Biochemist: The target is the Streptomyces HTH-type transcriptional regulator MT1864/Rv1816-like C-terminal domain-containing protein.

Target sequence: MPGDAIAEAYRKWALDHPGRYAESVRAPRPENDEYQAVTYEAVQILFDAVAGFGLTDERAIDAVRAVRTVIHGFVGLENDDAFHVERDPADSYRFVVDTLINGMRAEAAIGGPDTAPLHVRERA

Starting minibinder: MSKAERKLREFLEAWRILFSEAERGDDEEAFLEALKEFKKAQREFREALEEEEEEEAEEEAEEQ

Predicted complex (target, then binder):
Amino acid sequence: MPGDAIAEAYRKWALDHPGRYAESVRAPRPENDEYQAVTYEAVQILFDAVAGFGLTDERAIDAVRAVRTVIHGFVGLENDDAFHVERDPADSYRFVVDTLINGMRAEAAIGGPDTAPLHVRERA
Amino acid sequence: MSKAERKLREFLEAWRILFSEAERGDDEEAFLEALKEFKKAQREFREALEEEEEEEAEEEAEEQ
Repeated sequence: MPGDAIAEAYRKWALDHPGRYAESVRAPRPENDEYQAVTYEAVQILFDAVAGFGLTDERAIDAVRAVRTVIHGFVGLENDDAFHVERDPADSYRFVVDTLINGMRAEAAIGGPDTAPLHVRERA
Repeated sequence: MSKAERKLREFLEAWRILFSEAERGDDEEAFLEALKEFKKAQREFREALEEEEEEEAEEEAEEQ
């Protein structure tokens, strides 16, 4: 039966890709709408946070992208079982977050992209 | 470590957990719990940021 073979292949594919299957069966619900709204607000709060470090304009955009990249990249690797060396991923995530925060402080301290080597014509 | 920085770290950890549950999509109860914890961490971080900004503004006014 061709329909049975197709349904079985889809079921096998769905079992191999649990995230996609679960997302495909998630109906719109208040919790899903809330998830979208809360994560949108989280990005806005990140802009406020990096401004608190002194990172504004294009540097704020880059800093927020760096934070989002860390979260998405780390979770993506973790969920794909990409970490094979014996080390608790939670400890590695803490290290990455520490590095990111220290890096943002260092960037803010050096005054951003217009901190070029010696050019005394700025005053004119 | 400032309160705002401590709350930022908690917020980013809660975000990792929430995003992992959302991407896995195989445990609705864990997702709902992660969402609840994320909302709490988000609120606490925002409040800590606002407190720090108010403290800095008061310090600047006193120095002027």

Structural biologist: All structures and binding effects here are model predictions, so experiments might show something different.

Biochemist: Binder W15 rests on target A42, L46 and I71, while binder Q42 hydrogen-bonds to target V38's backbone. Is W15E/Q42I likely to make the binder stickier?

Structural biologist: No, it is predicted to be far less sticky. I42 meets target E41, A42 and I45. E15 forms a salt bridge with target R68, probably poor compensation for losing a large ring from a hydrophobic patch.

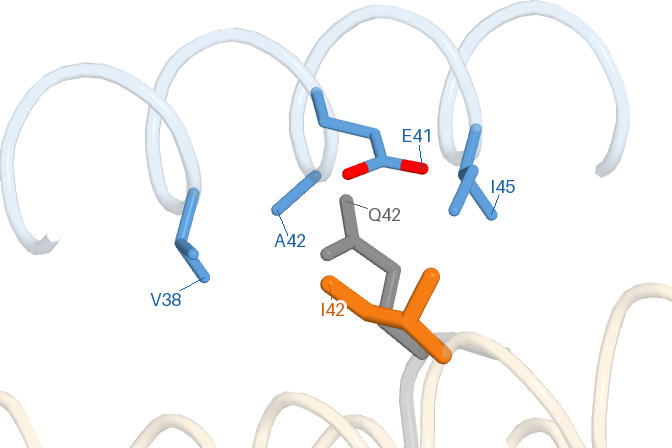
Q42I, old side chain gray and new orange, beside target V38, E41, A42 and I45 in blue. These views use one predicted model apiece and draw its polar contacts as dashes; the text goes by what most predictions agree on, which may be fewer bonds.

Biochemist: Binder E5 pairs with target R105, L12 contacts target Y93 and V97, and A22 and L35 touch target Y35. How would E5K/L12I/A22I/L35E change engagement?

Structural biologist: Modelled engagement weakens greatly. No reliable arrangement emerges, so repulsion between K5 and target R105 is only a guess.

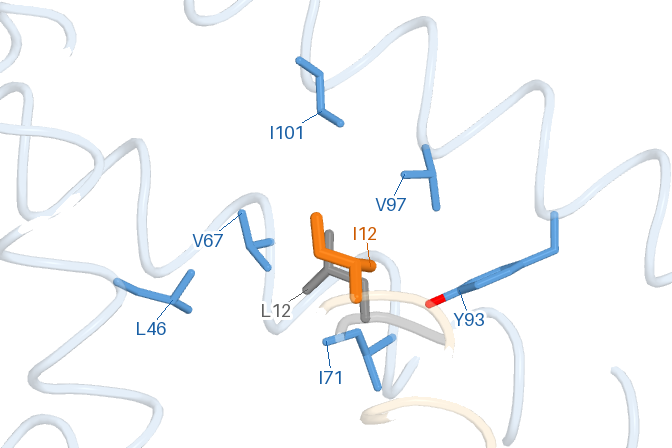
L12I among target L46, V67, I71, Y93, V97 and I101.

Biochemist: L12F/D26E/F38M/Q42Y alters a noncontacting loop residue and side chains touching target V97, V38, A42 and I45. Is this candidate tighter or looser?

Structural biologist: Much looser, by prediction. Its placement is too uncertain to single out any replacement.

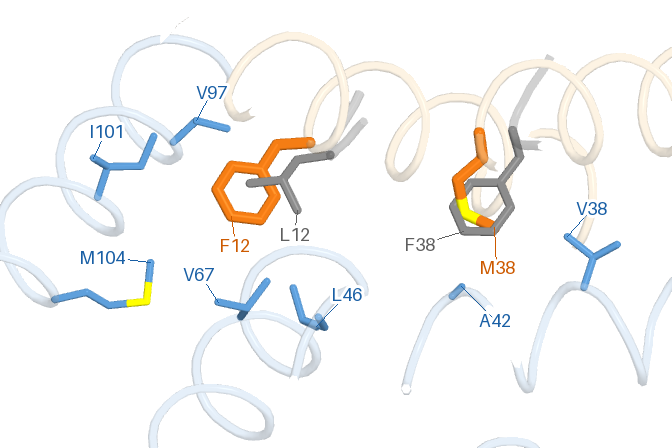
L12F/F38M near target V38, A42, L46 and V97.

Biochemist: Binder A22 touches target Y35, and binder E23 grazes target N79. Would A22H/E23Q make the complex more or less stable?

Structural biologist: More stable in the model, so this becomes the baseline. H22 lies against target Y35, while binder Q23 and R24 hydrogen-bond to target N79. These additions plausibly outweigh binder L35 leaving the tyrosine, though neither replacement is isolated.

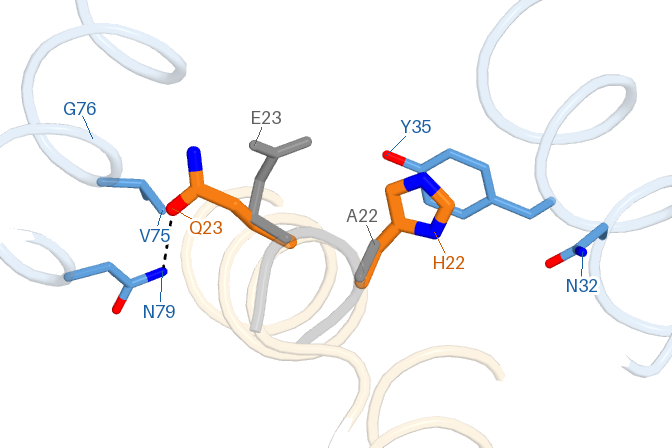
A22H/E23Q near target Y35, V75 and N79.

Biochemist: Binder L18 touches target Y35, F19 covers target H72 and V75, E28 sits near target E31, and K39 pairs with target E34. What is the net effect of L18V/F19N/E28D/K39M?

Structural biologist: A predicted loss in binding. D28 pairs with target R29, but the binder's K39 salt bridge and Q23 hydrogen bond disappear. Polar N19 may also suit target I71 and V75 poorly.

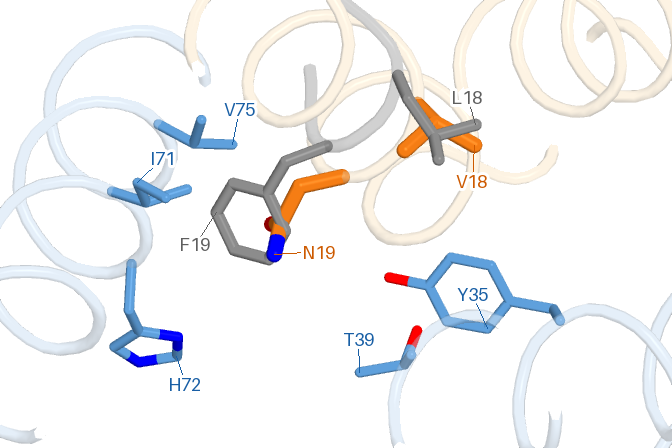
L18V/F19N near target Y35, I71, H72 and V75.

Biochemist: L8M/L12K/F19T/L49F replaces hydrophobic residues lying on target I101, V97, V75 and A49, respectively. Is binding enhanced?

Structural biologist: No, predicted binding is sharply diminished, with no dependable geometry. Burying lysine near target V97 could be costly, but that is conjecture.

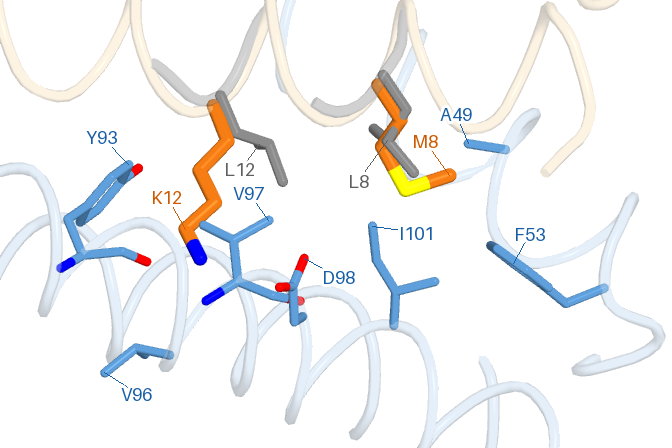
L8M/L12K overlaid on the baseline's pose, near target F53, Y93, V97 and I101.

Biochemist: Binder F19 contacts target H72 and V75, and L32 touches target E31. Is F19V/L32Q likely to be stickier?

Structural biologist: No, stickiness is expected to stay about the same. V19 keeps both partners and adds target I71, perhaps offsetting polar contacts lost by binder R24, Q42 and R46.

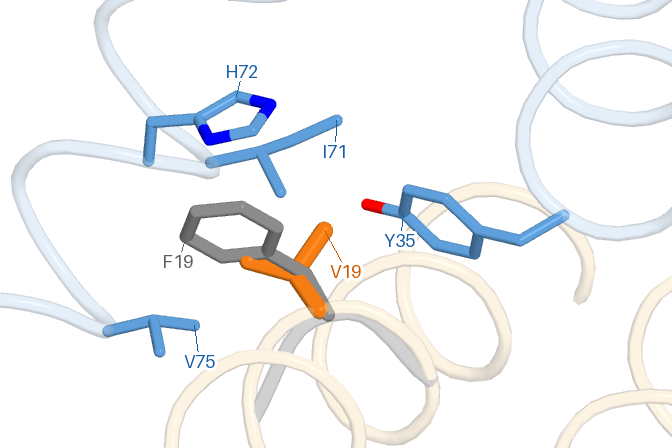
F19V beside target Y35, I71, H72 and V75.

Biochemist: F19W/R46V enlarges that same phenylalanine and replaces the arginine paired with target E41. How would engagement change?

Structural biologist: It weakens greatly in the prediction. W19 adds target Y35 and V46 touches target I45, but the salt bridge and binder Q42's hydrogen bond vanish. The neutral F19V/L32Q candidate loses those too, so tryptophan's bulk may contribute.

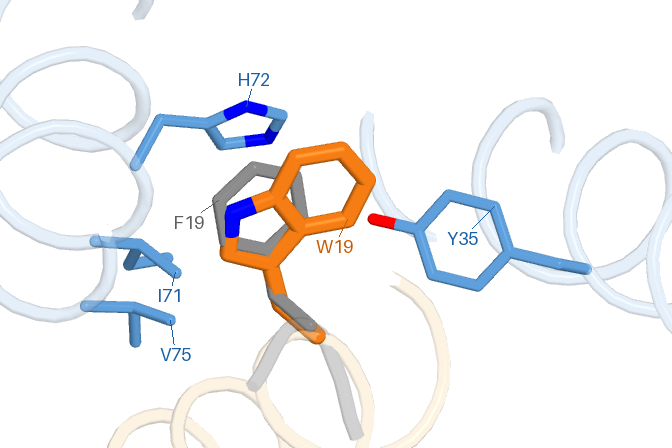
F19W beside target Y35, I71, H72 and V75.

Biochemist: Binder L18 leans on target Y35, and R24 hydrogen-bonds to target N79. Is L18K/R24F tighter or looser than the baseline?

Structural biologist: Far looser, as computed, and without a trustworthy pose. Putting charge at a packing site while removing a hydrogen-bond donor may mismatch both surfaces.

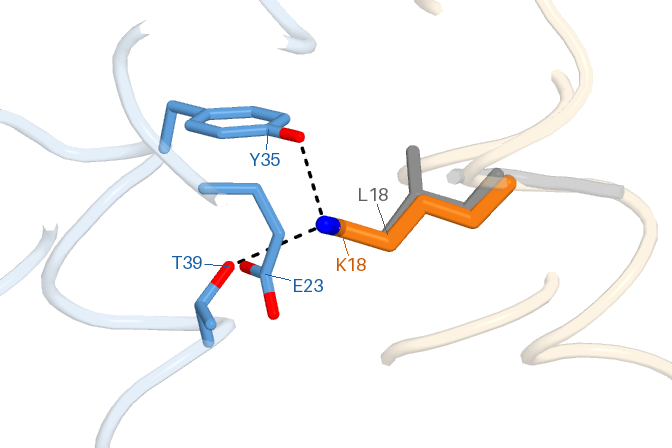
L18K near target E23, Y35 and T39.

Biochemist: Binder F19 covers target H72 and V75, and Q42 contacts target V38, E41, A42 and I45; binder E53 and A61 lack steady partners. Would F19V/Q42I/E53K/A61G make the complex more or less stable?

Structural biologist: More stable, by prediction, and all four join the baseline. V19 adds target I71, and I42 rests on target E41 and A42, although binder R24 loses its hydrogen bond. Hydrophobic fit may improve, but the contacts don't clearly explain the gain.

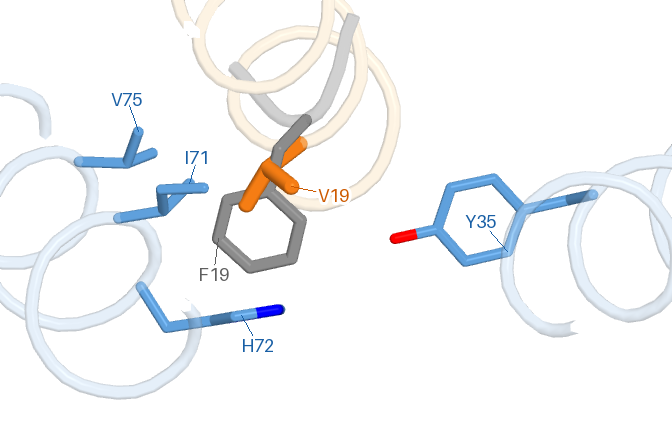
F19V with target Y35, I71, H72 and V75.

Biochemist: Binder R9 and R16 pair with target D98 and E78, while binder L12 and L18 touch target V97 and Y35. What is the net effect of R9N/L12Y/R16H/L18E?

Structural biologist: A large computed loss. Y12 and H16 hydrogen-bond to those two target acids, probably weak substitutes for the lost salt bridges. E18 also puts charge against target Y35.

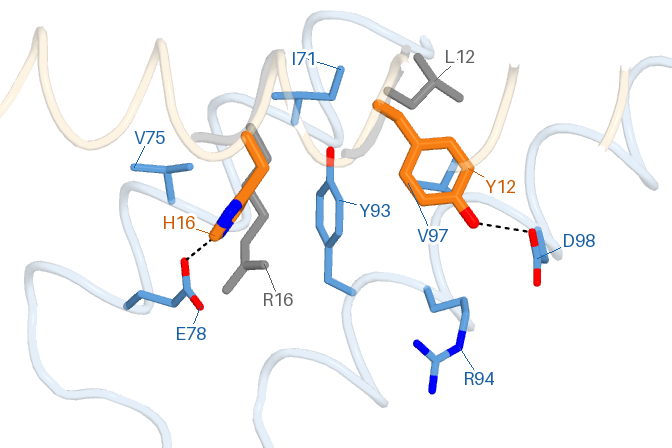
L12Y/R16H near target E78, Y93, V97 and D98.

Biochemist: Binder L32 now only brushes target E31, and binder E52 has no steady partner. Does L32Q/E52R enhance binding?

Structural biologist: No, predicted binding is essentially unaltered. Q32 makes no lasting contact and R52 merely skims target A49 and G52, suggesting both positions are peripheral.

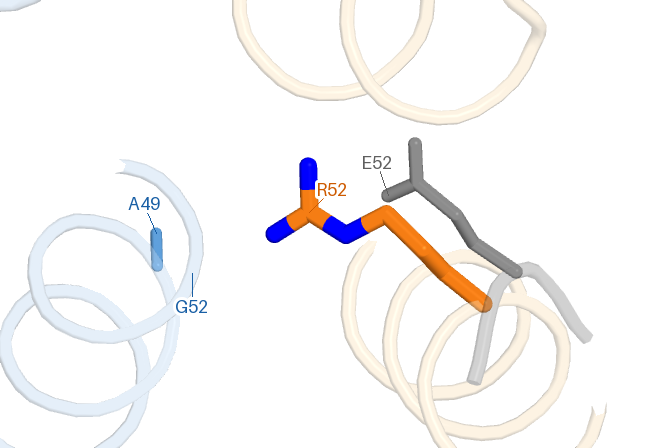
E52R near target A49 and G52.

Biochemist: Neither binder E47 nor E60 consistently touches the target. Is E47Q/E60A likely to be stickier?

Structural biologist: No, the model suggests no real change, presumably because both replacements also stay off the interface.

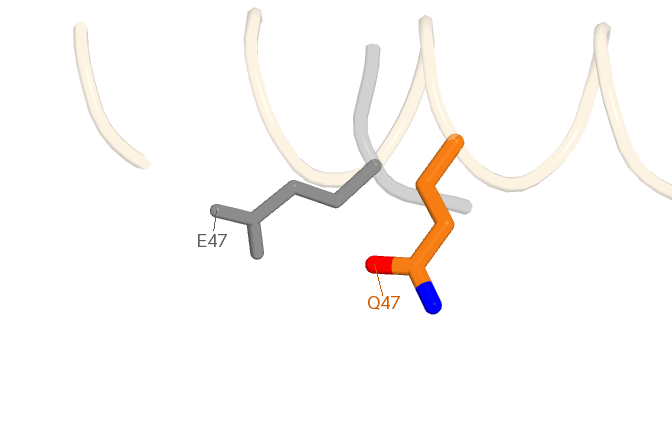
E47Q, with no target residue close enough to draw.

Biochemist: Binder H22 and Q23 contact target Y35 and N79, while F38 and I42 both touch target A42. How would H22R/Q23E/F38M/I42Q change engagement?

Structural biologist: Modelled engagement stays about level. R22 keeps target Y35, and M38 touches target V38. Binder E23 loses the hydrogen bond to target N79, but Q42 regains one to target V38's backbone, possibly an even trade.

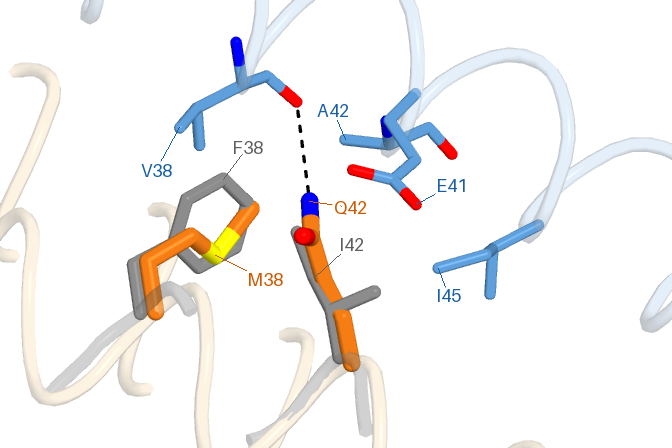
F38M/I42Q beside target V38, E41, A42 and I45.

Biochemist: Binder W15 spans target A42, V43, L46 and I71; R16 lies along target F74, V75 and Y93 and pairs with target E78. Is W15Y/R16M tighter or looser?

Structural biologist: Much looser, by prediction. Y15 retains only target A42 and I71. M16 finds target I71, Y93 and V96 but cannot form the salt bridge. Either loss could matter.

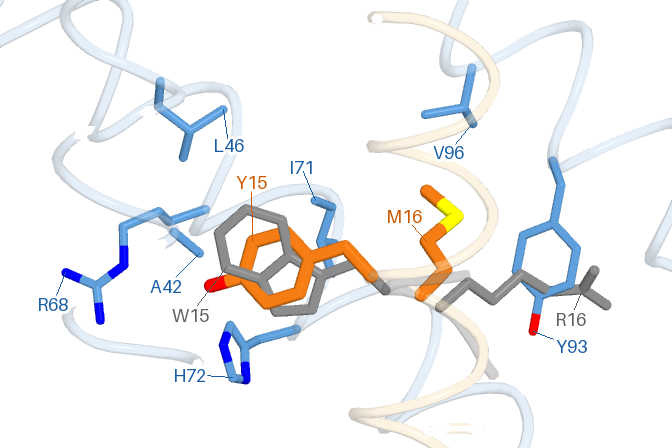
W15Y/R16M near target A42, L46, I71, Y93 and V96.

Biochemist: W15Y/F38M changes that tryptophan again, plus the phenylalanine on target V38 and A42. Would the complex be more or less stable?

Structural biologist: About equally stable in the model. Y15 again touches target A42 and I71, and M38 keeps target V38. Tyrosine appears tolerable, pointing toward R16M as the previous candidate's main liability.

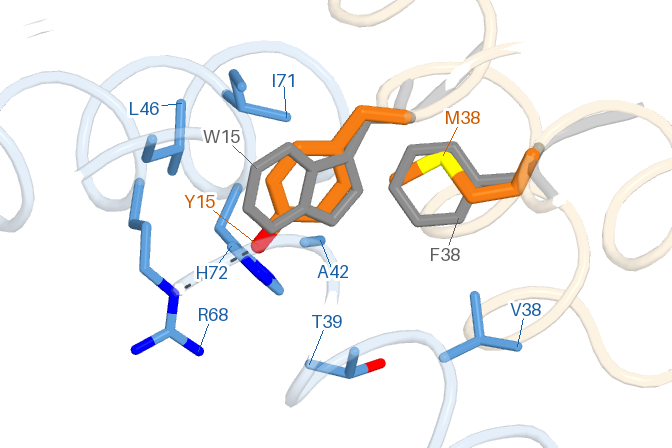
W15Y/F38M near target V38, A42, L46 and I71.

Biochemist: Binder R24 touches target N79, and F38 covers target V38 and A42. Does R24K/F38M enhance binding?

Structural biologist: No, computed binding is essentially unchanged. K24 keeps target N79 and M38 keeps target V38, so similar chemistry seems sufficient.

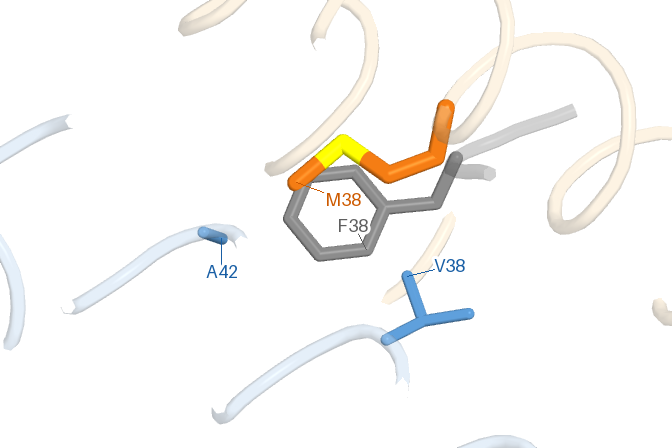
F38M beside target V38 and A42.

Biochemist: Binder E5 pairs with target R105, while L12, I42 and L49 touch target V97, A42 and A49, respectively. Is E5Y/L12F/I42V/L49F likely to be stickier?

Structural biologist: No, it is expected to be far less sticky. Y5 trades the salt bridge for a hydrogen bond to target D98. F12 adds target L46, V67, I71 and I101, yet binder L8, R9 and W15 lose contacts, so the ring may displace its neighbors.

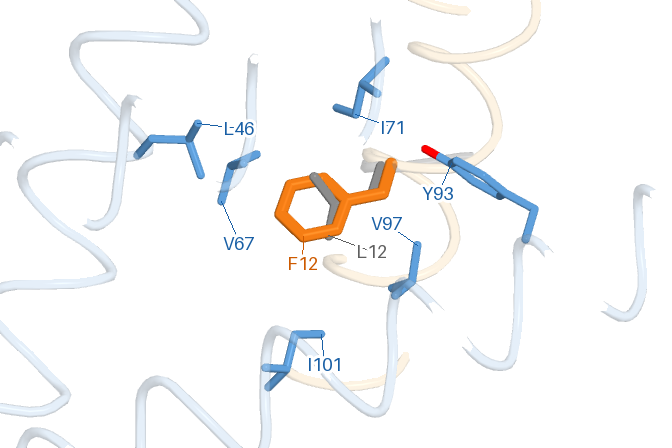
L12F among target L46, V67, I71, Y93, V97 and I101.

Biochemist: Binder E28 sits near target E31, L35 touches target E34 and V38, K39 pairs with target E34, and F45 covers target I45 and A49. What is the net effect of E28M/L35I/K39E/F45Y?

Structural biologist: A predicted loss in binding. M28 has no steady partner, I35 keeps only target E34, and Y45 preserves its contacts. E39 now faces target E34, so attraction turning into repulsion is a plausible contributor.

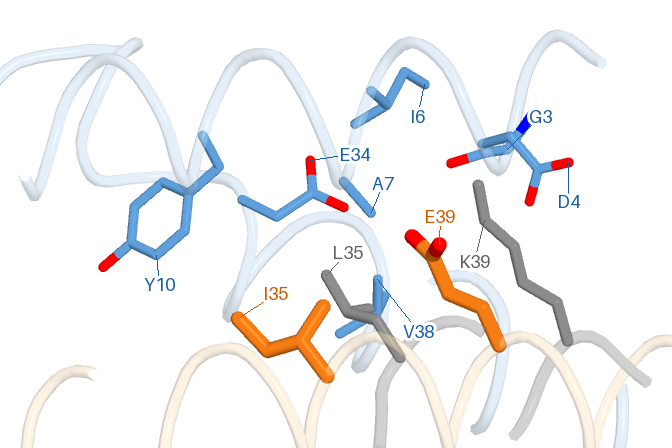
L35I/K39E near target Y10, E34 and V38.

Biochemist: Which design is best overall?

Structural biologist: The one carrying F19V/A22H/E23Q/Q42I/E53K/A61G, which has a confidently modelled interface and better predicted binding than the start.

Its sequence: MSKAERKLREFLEAWRILVSEHQRGDDEEAFLEALKEFKKAIREFREALEEEKEEEAEEEGEEQ

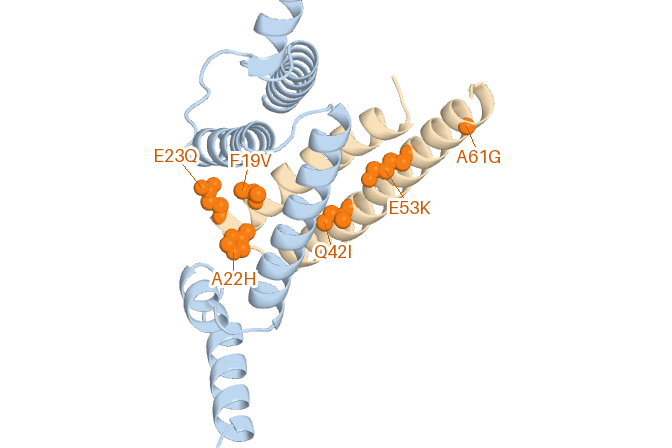
The final complex, target pale blue and binder pale orange, with side chains changed from the start as orange spheres.

Biochemist: What does this target want from a binder?

Structural biologist: The predictions favor a hydrophobic face edged with complementary charges. On the binder's first helix, that means leucine at 12 against target V97, an aromatic at 15 against target A42 and I71, leucine at 18 on target Y35, and valine or phenylalanine at 19 over target V75. Binder H22 and Q23 together suit target Y35 and N79. On the second helix, position 38 accepts phenylalanine or methionine against target V38.

Around that face, they favor keeping binder E5, R9, R16, K39 and R46 opposite target R105, D98, E78, E34 and E41, with the clearest case for R16. They disfavor charge at 15 or 18, polar residues or tryptophan at 19, and an acid at 39. Every candidate replacing L12 fares far worse, even with added contacts. Because the replacements come in groups, each single-position preference remains an inference.